Target, peptide chain release factor 3 C-terminal domain-containing protein: MPSFSPELFAYLKSTDPSQYKNFKKGVSELQEEGAVQILQSLDESKRDPILAAVGQLQFEVVQYRLQEEYGVETRLEPLGFSLARWVVEGWDALEKAGRLFNTVVVKDRWDAPVLLFKNQWNLEQVAGDCPDLKLSAIAIPPSL
Binder, the working design at the start: GIILDVSGKGERVRIELPIDEDFDEKKLKKSIKIVVKILEKHGFTVNVYETEDDDELDEDVTIPPDSSLEREVRELIYAIFYKYFRKPQ

Predicted starting complex, target first:
């Protein structure tokens, strides 16, 4: 089990639209290997995957592999968040918690809800405002 | 197993990778080269070697997990070797 949770987030974008199919293939295959953690915006107009990492070196590995293995040049568009928490009890629990200030809701590869926070203070404020909302610092794979 | 001994910026960490028949040897060697190349680009010295048995991993488990170098190296390993990475021996 990893002892770390993500602290860096960025949209991953292909720099050449003609390579979009290879880009999608490469991201999907790296995710299936467990080589990268991917989040997805709930906004349908934002289809670029969100990379989630603990450090900048992980971003470099993903971009390197996409270039070398799939021939796809990419760029990163950083997000202004520094923490992620999985909502342990899922979408129903998140909806019951109501409005959460200064957070963004995204989803993981299993369509589970994930909250992005700007900093630790932001997380502590939300946890205090919603004491019944159970949060995990790491992803919660579905039971098989 | 295979040891990655990473040092630089006043820190050192040793991480053992398991060697078993389930690894694709070519894929493993390629992945190690990528990790080494990235770490050396950032000014770290990396030695890769093999040992029969090593209690070093128990000592590494007791080291605070969020030291700068250990965290970065474990993240790289997690990103590349997640499928093959197991609890340290």
């Amino acid at each position: 089990m990893p002892s770390f949770s993500p602290e860096l987030f960025a949209y991953l974008k292909s720099t050449d639209p003609s390579q979009y199919k290879n880009f999608k293939k490469g991201v999907s295959e790296l995710q299936e290997e467990g080589a990268v953690q991917i989040l997805q915006s709930l906004d349908e107009s934002k289809r670029d995957p969100i990379l989630a990492a603990v450090g900048q070196l992980q971003f470099e590995v993903v971009q390197y592999r996409l270039q070398e293995e799939y021939g796809v040049e990419t760029r990163l568009e950083p997000l202004g968040f520094s923490l992620a928490r999985w909502v342990v009890e899922g979408w129903d629990a998140l909806e019951k918690a109501g409005r959460l200030f200064n957070t963004v809701v995204v989803k993981d590869r299993w369509d589970a809800p994930v909250l992005l926070f700007k900093n630790q203070w932001n997380l502590e404020q939300v946890a205090g405002d919603c004491p019944d909302l159970k949060l995990s610092a790491i992803a919660i794979p579905p039971s098989l | 197993g295979i040891i990655l001994d990473v040092s630089g910026k006043g820190e050192r960490v040793r991480i053992e990778l398991p060697i078993d028949e389930d690894f694709d040897e070519k894929k493993l060697k390629k992945s190690i080269k990528i990790v080494v190349k990235i770490l050396e680009k950032h000014g770290f010295t990396v030695n890769v070697y093999e040992t029969e048995d090593d209690d070093e991993l128990d000592e590494d488990v007791t080291i605070p997990p969020d030291s700068s170098l250990e965290r970065e190296v474990r993240e790289l390993i997690y990103a590349i070797f997640y499928k093959y990475f197991r609890k340290p021996q």

The structures and binding effects described here are all computed predictions; none has been measured.

### Mutant 1: positions 27, 34, 71 and 78

What happens when lysine 27 to histidine and isoleucine 34 to tyrosine on the binder's helix 1 are combined with arginine 71 to valine and tyrosine 78 to phenylalanine on helix 2? The combination is predicted to be damaging, so the working design stays as it is. Neither version settles into a reliable position on the target, which leaves no contacts to compare and no way to say which mutation is responsible.

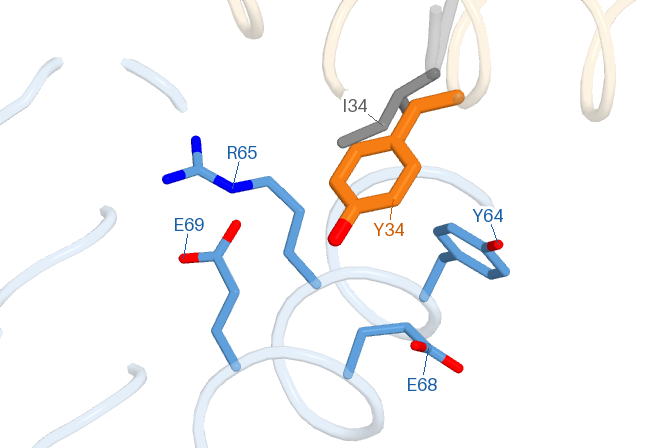
Isoleucine 34 to tyrosine, with the old side chain in gray, the new one in orange and the target's Tyr64, Arg65, Glu68 and Glu69 in blue. Here and below, any dashes link polar atoms that lie close in one sampled model; the description keeps to bonds found in a majority of the models.

### Mutant 2: positions 30, 41, 65 and 75

Can the working design take lysine 30 to aspartate and lysine 41 to histidine on helix 1, proline 65 to valine in a loop, and glutamate 75 to glutamine on helix 2? Together they are expected to be damaging, and none is kept. Again no dependable docked position emerges before or after, so the contacts cannot explain the result.

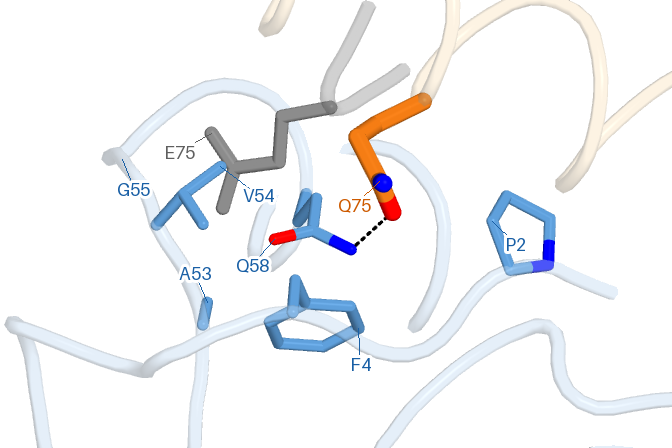
Glutamate 75 to glutamine, shown with the target's Phe4, Val54, Gly55 and Gln58 among its neighbors.

### Mutant 3: position 75

How does glutamate 75 to glutamine on helix 2 fare by itself? It is predicted to be tolerated, with binding about level, and the working design keeps Glu75. In the model, Gln75 rests against the target's Phe4, Val54 and Gln58. Since this mutation alone costs little, the previous mutant's loss probably lies with its other three changes.

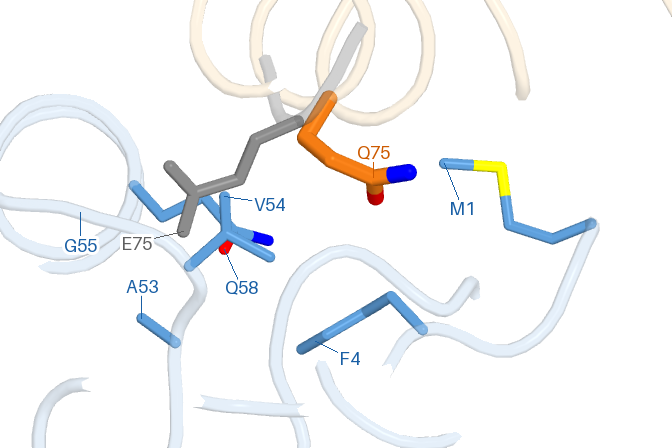
Glutamate 75 to glutamine, with the target's Phe4, Val54 and Gln58 among the residues drawn.

### Mutant 4: positions 38, 49, 75 and 82

What do isoleucine 38 to valine on helix 1, tyrosine 49 to lysine on strand 3, and glutamate 75 to methionine and tyrosine 82 to serine on helix 2 do as a group? They are predicted to be advantageous, and all four enter the working design. The binder now has a modelled footing: Val38 lies against the target's Val61, Met75 against Phe4 and Val54, while Ser82 only grazes Pro2 and Glu33. Lys49 has no lasting contact. Trading a charge for a greasy side chain beside Phe4 and Val54 may help, but the four effects cannot be separated.

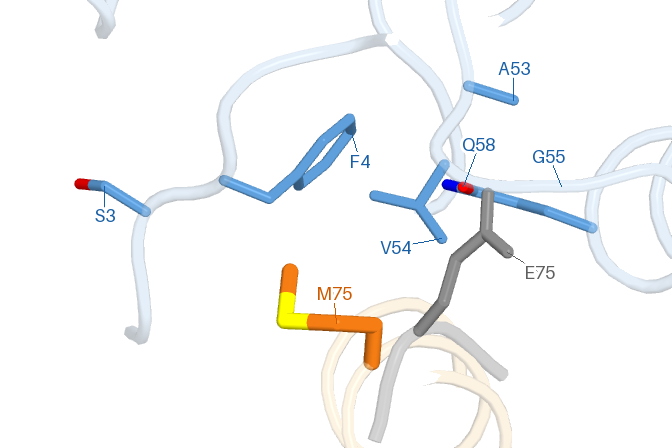
Glutamate 75 to methionine, with the target's Phe4 and Val54 among the residues drawn.

### Mutant 5: positions 30, 34, 72 and 78

Does the new working design accept lysine 30 to alanine and isoleucine 34 to phenylalanine on helix 1, with glutamate 72 to methionine and tyrosine 78 to arginine on helix 2? The prediction is damaging, and the group is dropped. Beforehand, Lys30 lies along the target's Glu69, Ile34 meets Tyr64 and Arg65, Glu72 touches Leu57 and Tyr78 covers Pro2. Afterwards the model finds no reliable docking. Losing the positive charge near Glu69 is one plausible cause among several.

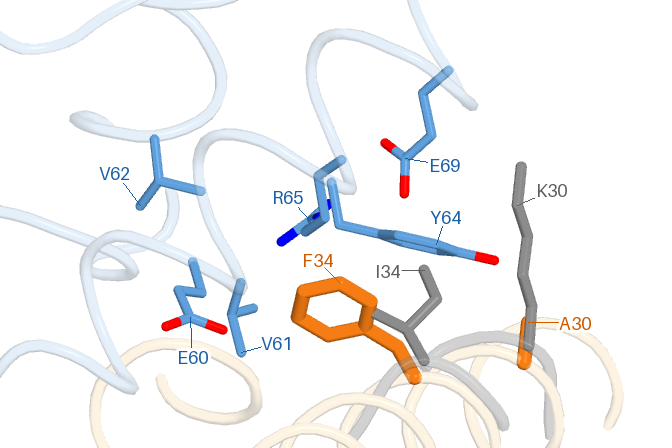
Isoleucine 34 to phenylalanine and lysine 30 to alanine, the mutant laid onto the earlier design's pose, near the target's Tyr64, Arg65 and Glu69.

### Mutant 6: positions 41, 76, 79 and 83

What if lysine 41 becomes arginine on helix 1, while helix 2 takes leucine 76 to lysine, alanine 79 to leucine and lysine 83 to valine? This mutant is predicted to be strongly damaging and is set aside. In the working design, Leu76 sits on the target's Leu57 and Val61, Ala79 lightly meets Gly34, Ala35 and Gln58, Lys41 skims Glu60, and Lys83 lies near the like-charged Arg65. The docked position is lost. A charged lysine facing Leu57 and Val61 is a likely contributor, though not an isolated one.

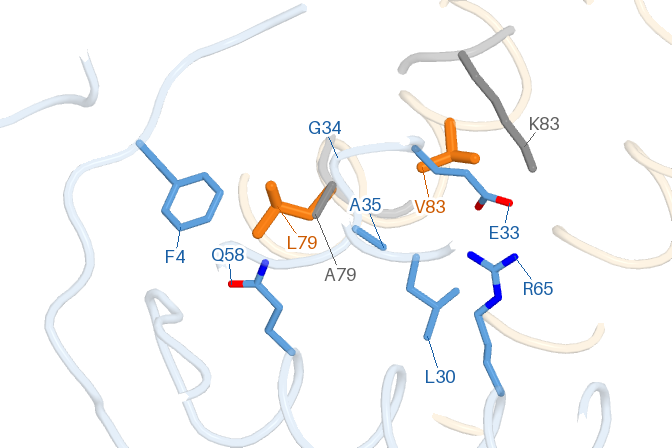
Lysine 83 to valine and alanine 79 to leucine, the mutant laid onto the earlier design's pose, with the target's Ala35, Gln58 and Arg65 among the residues drawn.

### Mutant 7: position 76

And leucine 76 to alanine alone, on the same face of helix 2? Predicted to be advantageous, it joins the working design. Ala76 gives up the target's Val61 but keeps Leu57. Nearby, Met75 gains Pro2, Tyr78 gains Met1, and Ser82 gains a hydrogen bond to Glu33. The smaller side chain may let the helix sit better.

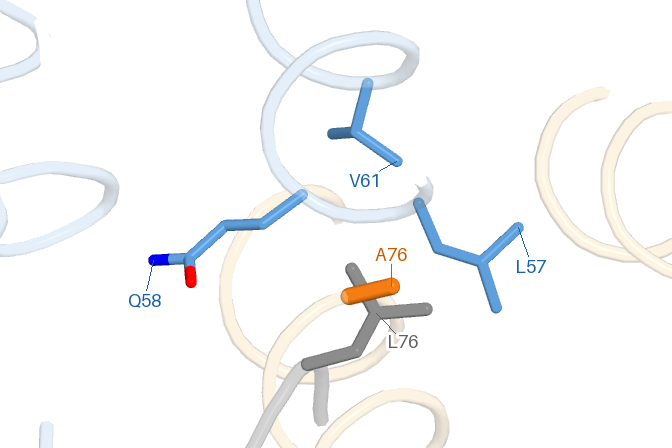
Leucine 76 to alanine, with the target's Leu57, Gln58 and Val61.

### Mutant 8: position 42

Is histidine 42 to phenylalanine, on helix 1, a fair exchange? It is predicted to be damaging, so His42 remains. His42 touches the target's Leu57 and Glu60 and hydrogen-bonds to Glu60. Phe42 keeps both neighbors and adds Gln56, but cannot make that hydrogen bond, which probably matters more than the added contact.

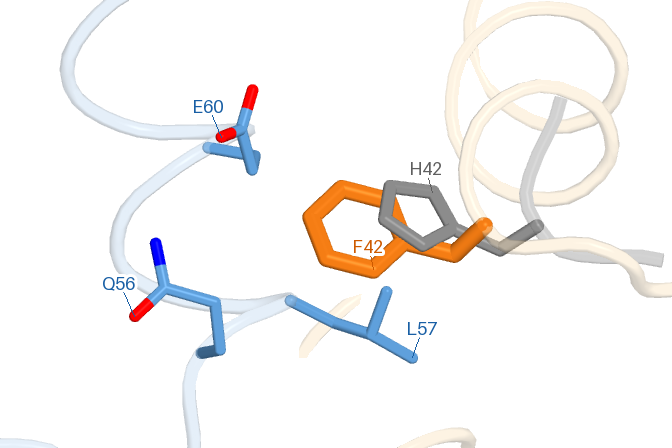
Histidine 42 to phenylalanine, with the target's Gln56, Leu57 and Glu60.

### Mutant 9: positions 73 and 75

How do valine 73 to glutamine and methionine 75 to glutamine, both on helix 2, behave together? Strongly damaging is the prediction, and neither is carried forward. Val73 had only a light touch on the target's Leu57, which Gln73 loses. Gln75 holds on to Phe4 and Val54 but gives up Pro2, and Ser82 and Phe85 both lose Met1. Polar glutamine is probably a poorer match than methionine for this greasy patch.

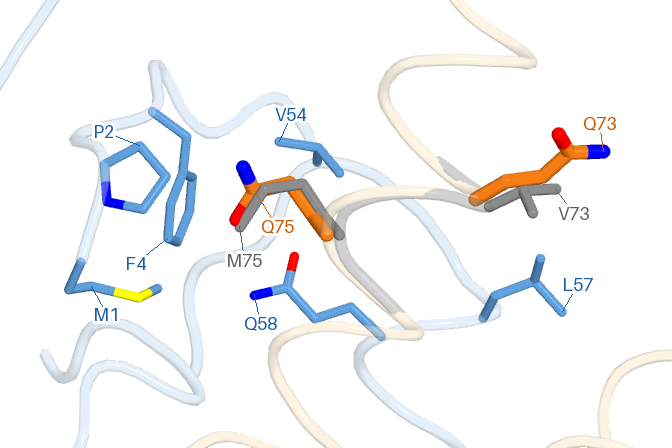
Methionine 75 to glutamine and valine 73 to glutamine, with the target's Pro2, Phe4, Val54 and Leu57 among the residues drawn.

### Mutant 10: positions 34 and 83

Would isoleucine 34 to valine on helix 1 and lysine 83 to leucine on helix 2 suit the interface? The pair is predicted to be damaging, and the working design is unchanged. Val34 still meets the target's Tyr64. Leu83 lies against Glu33, having lost Lys83's salt bridge with Glu69, though also its crowding with like-charged Arg65. Ser82 swaps Met1 for Ala35, and Phe85 loses Met1. The missing salt bridge is a reasonable suspect.

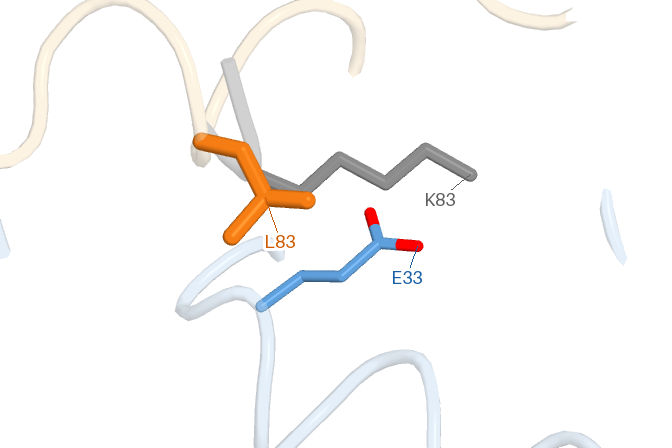
Lysine 83 to leucine, the old binder laid onto the new pose, with the target's Glu33.

### Mutant 11: positions 38, 44, 72 and 82

What follows from valine 38 to threonine on helix 1, phenylalanine 44 to tyrosine in a loop, and glutamate 72 to glutamine and serine 82 to aspartate on helix 2? A strongly damaging effect is predicted, and all four are discarded. Glu72 had hydrogen-bonded to the target's backbone at Gln56 and Leu57, and Ser82 to Glu33 and Arg65; Val38 and Phe44 made only slight contacts. No trustworthy docking survives. Asp82 would bring a negative charge close to Glu33, a possible part of the trouble.

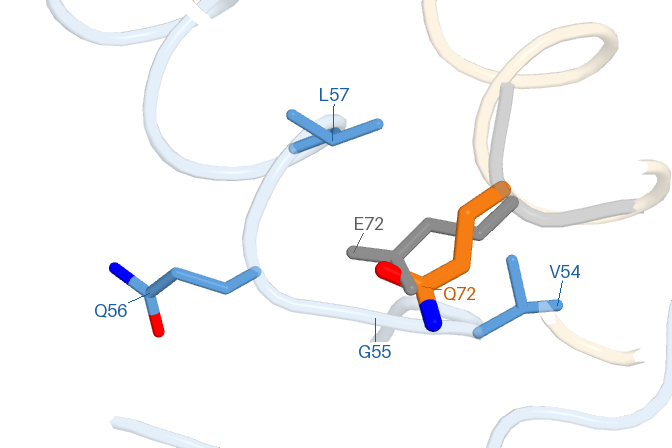
Glutamate 72 to glutamine, with the target's Val54, Gly55, Gln56 and Leu57.

### Mutant 12: position 78

Does tyrosine 78 to phenylalanine, on helix 2, change much? Binding is predicted to stay about level, so the mutation is tolerated, but Tyr78 stays in the working design. Both side chains cover the target's Met1 and Pro2, and Arg71 picks up Val54. The ring seems to matter here more than the hydroxyl.

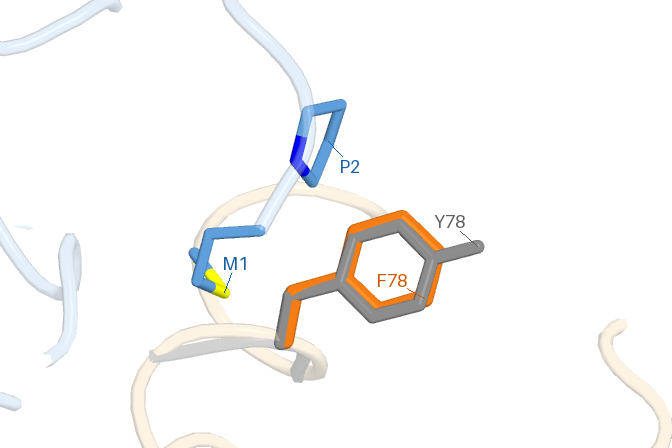
Tyrosine 78 to phenylalanine, with the target's Met1 and Pro2.

### Mutant 13: positions 41, 73, 76 and 85

Can lysine 41 to histidine on helix 1 be joined with valine 73 to isoleucine, alanine 76 to arginine and phenylalanine 85 to methionine on helix 2? The result is predicted to be strongly damaging, and nothing is retained. Ala76 had rested on the target's Leu57 and Phe85 on Met1, with Lys41 and Val73 just brushing Glu60 and Leu57. The mutant has no settled position. A large, charged arginine against Leu57 is a likely problem, but its share is unknown.

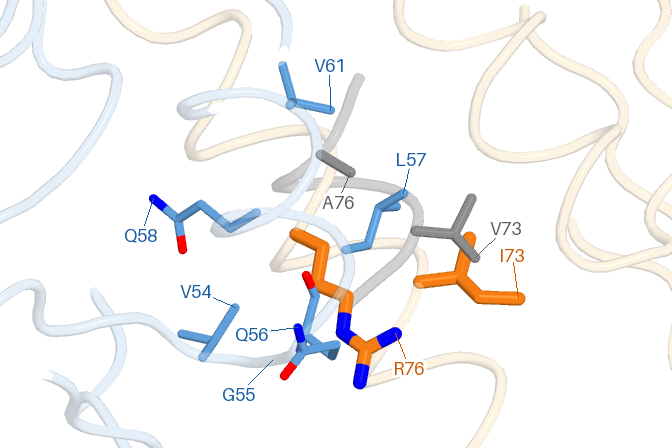
Alanine 76 to arginine and valine 73 to isoleucine, with the target's Leu57 and Val61 among the residues drawn.

### Mutant 14: positions 72, 73, 83 and 85

What about four mutations on helix 2: glutamate 72 to glycine, valine 73 to isoleucine, lysine 83 to aspartate and phenylalanine 85 to histidine? They are predicted to be damaging, and the working design stands. Gly72 has no side chain to replace Glu72's hydrogen bonds to the target's backbone at Gln56 and Leu57. Asp83 loses the salt bridge with Glu69 and sits near like-charged Glu33. Ile73 is as marginal as Val73, His85 only grazes Met1, and Ser82 loses Met1. Lost polar contacts and the new repulsion probably both count.

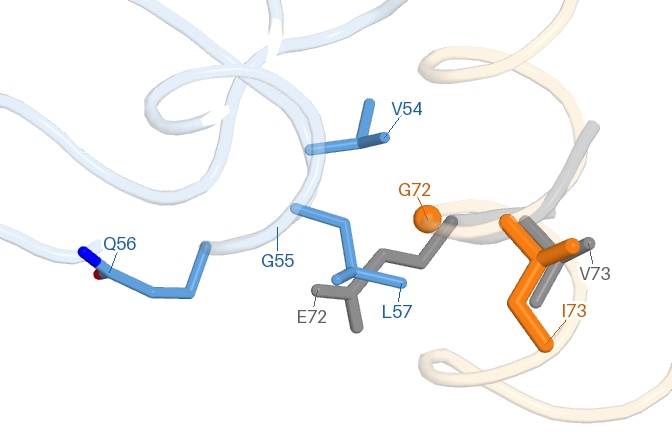
Glutamate 72 to glycine and valine 73 to isoleucine, with the target's Val54, Gly55, Gln56 and Leu57.

### Mutant 15: positions 34 and 72

How well do isoleucine 34 to asparagine on helix 1 and glutamate 72 to tryptophan on helix 2 work as a pair? Poorly, by prediction: they are strongly damaging and go no further. Ile34 had met the target's Tyr64, and Glu72 had touched Gly55 and Leu57 while hydrogen-bonding to the backbone. The model can no longer place the binder. Polar Asn34 suits a greasy contact badly, and Trp72 cannot carry glutamate's charge; either could be to blame.

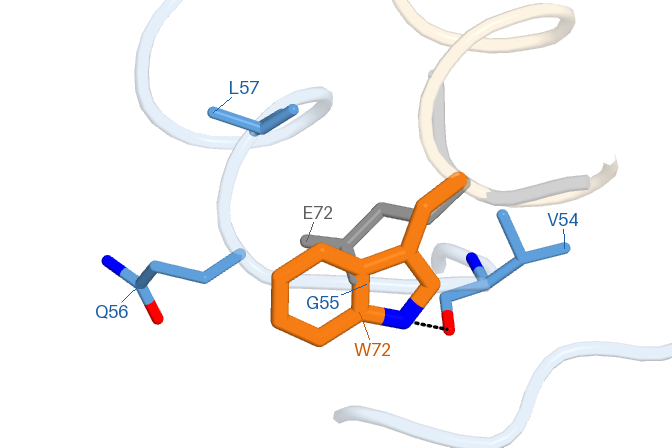
Glutamate 72 to tryptophan, with the target's Val54, Gly55, Gln56 and Leu57.

### Mutant 16: positions 34 and 79

Are isoleucine 34 to methionine on helix 1 and alanine 79 to serine on helix 2 acceptable together? They are predicted to be tolerated, at about equal binding, and the working design keeps Ile34 and Ala79. Met34 keeps the target's Tyr64 and adds Arg65 and Glu68. Ser79 gains hydrogen bonds to Gln58 and the backbone of Ala35. Against that, Lys83 loses its salt bridge with Glu69, and Ser82 and Phe85 lose Met1. Gains and losses may roughly cancel.

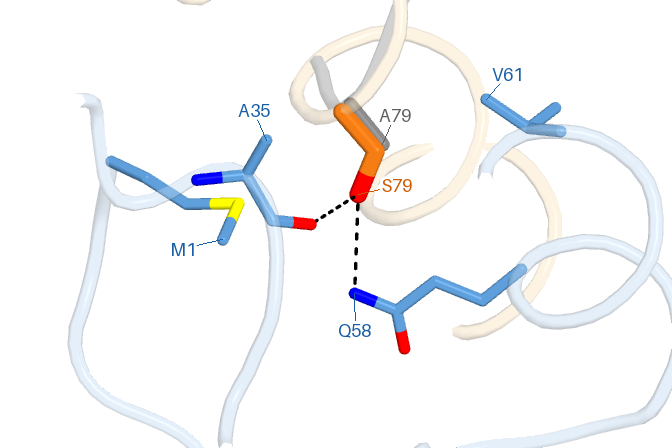
Alanine 79 to serine, with the target's Met1, Ala35, Gln58 and Val61.

### Mutant 17: positions 80 and 83

What do isoleucine 80 to alanine and lysine 83 to arginine, both on helix 2, achieve? The pair is predicted to be strongly advantageous, and both enter the working design. Ala80 merely skims the target's Val61 and Arg65, where Ile80 had lain against Val61. Arg83 keeps the salt bridge with Glu69, still near Arg65, and its backbone now hydrogen-bonds to Glu33. On helix 1, Ile34 gains Val61 and Arg65, and Val38 gains Leu57. Glu72, however, loses its hydrogen bonds to the target's backbone. Less bulk at 80 may let helix 1 come closer, but the two mutations are not separated.

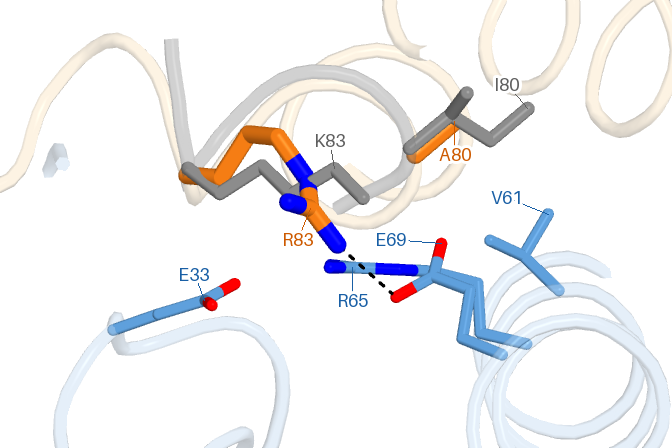
Lysine 83 to arginine and isoleucine 80 to alanine, with the target's Glu33, Val61, Arg65 and Glu69.

### Mutant 18: positions 66, 76, 82 and 83

Does the updated working design withstand aspartate 66 to phenylalanine in a loop, with alanine 76 to tryptophan, serine 82 to glutamate and arginine 83 to asparagine on helix 2? Strong damage is predicted, and the set is rejected. Ser82 had hydrogen-bonded to the target's Glu33 and Arg65, Arg83 had paired with Glu69, Ala76 had rested on Leu57, and Asp66 had barely met Glu7. No reliable position remains. Asn83 cannot replace arginine's charge, one likely factor among four changes.

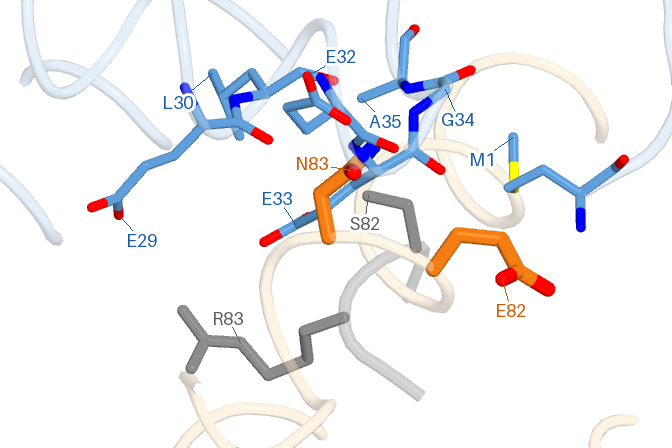
Arginine 83 to asparagine and serine 82 to glutamate, the mutant laid onto the earlier design's pose, with the target's Met1, Glu33 and Ala35 among the residues drawn.

### Mutant 19: positions 71 and 72

What becomes of arginine 71 to histidine and glutamate 72 to aspartate, side by side on helix 2? They are predicted to be tolerated, with binding about unchanged, and the working design keeps Arg71 and Glu72. His71 gives up a salt bridge with the target's Glu7 and lies against Val54. Asp72 hydrogen-bonds to the target's backbone from Gly55 to Gln58, and Val73 gains Leu57. The new hydrogen bonds may offset the lost salt bridge.

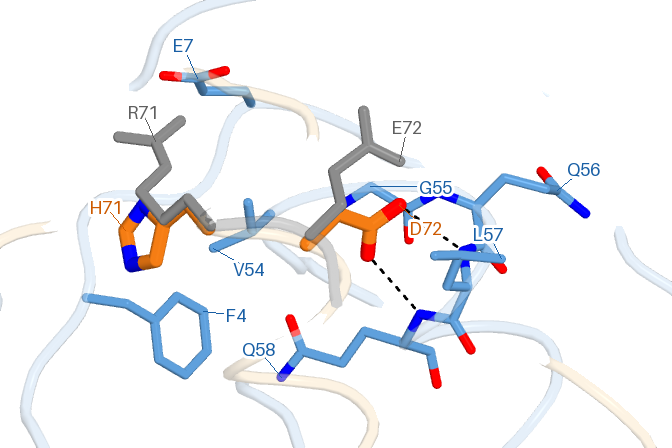
Glutamate 72 to aspartate and arginine 71 to histidine, with the target's Glu7, Val54, Gly55 and Leu57 among the residues drawn.

### What this target wants from a binder

The best design overall is the working design from mutant 17, predicted to bind far better than the start: GIILDVSGKGERVRIELPIDEDFDEKKLKKSIKIVVKVLEKHGFTVNVKETEDDDELDEDVTIPPDSSLEREVRMAIYAAFSRYFRKPQ

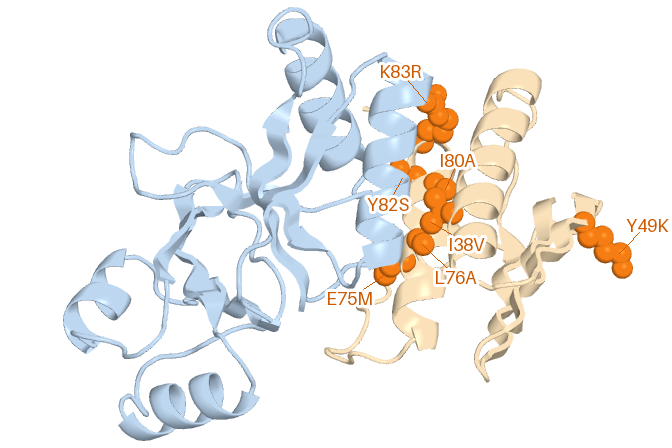
The whole final complex, with the target in pale blue, the binder in pale orange and the side chains that differ from the start as orange spheres.

The predictions favor two binder helices with a greasy core and charged or polar edges. On helix 1, position 34 wants a medium-sized greasy side chain: isoleucine serves, and methionine is tolerated alongside serine 79. Valine 38 lies against the target's Leu57, Val61 and Tyr64. His42 should stay for its hydrogen bond to Glu60, the clearest lesson here because it was tested alone. Lys30 and Lys41 suit the acidic Glu68 and Glu60, and every set that replaced them lost.

On helix 2, methionine at 75 fits Phe4 and Val54, and an aromatic ring at 78 covers Met1 and Pro2. Position 76 favors small alanine over leucine, also shown alone; the sets with lysine, arginine or tryptophan there all failed. Position 72 favors an acid, glutamate or aspartate. Position 83 favors a positive charge that can pair with Glu69, and arginine did best, though together with alanine 80. Serine at 82 and phenylalanine at 85 complete the edge near Glu33 and Met1.

What to avoid, on these predictions, is charge or bulk against Leu57, acids near Glu33, and the loss of positive charge facing Glu69. Most of these warnings come from mutations made in groups, so they are leads rather than settled rules.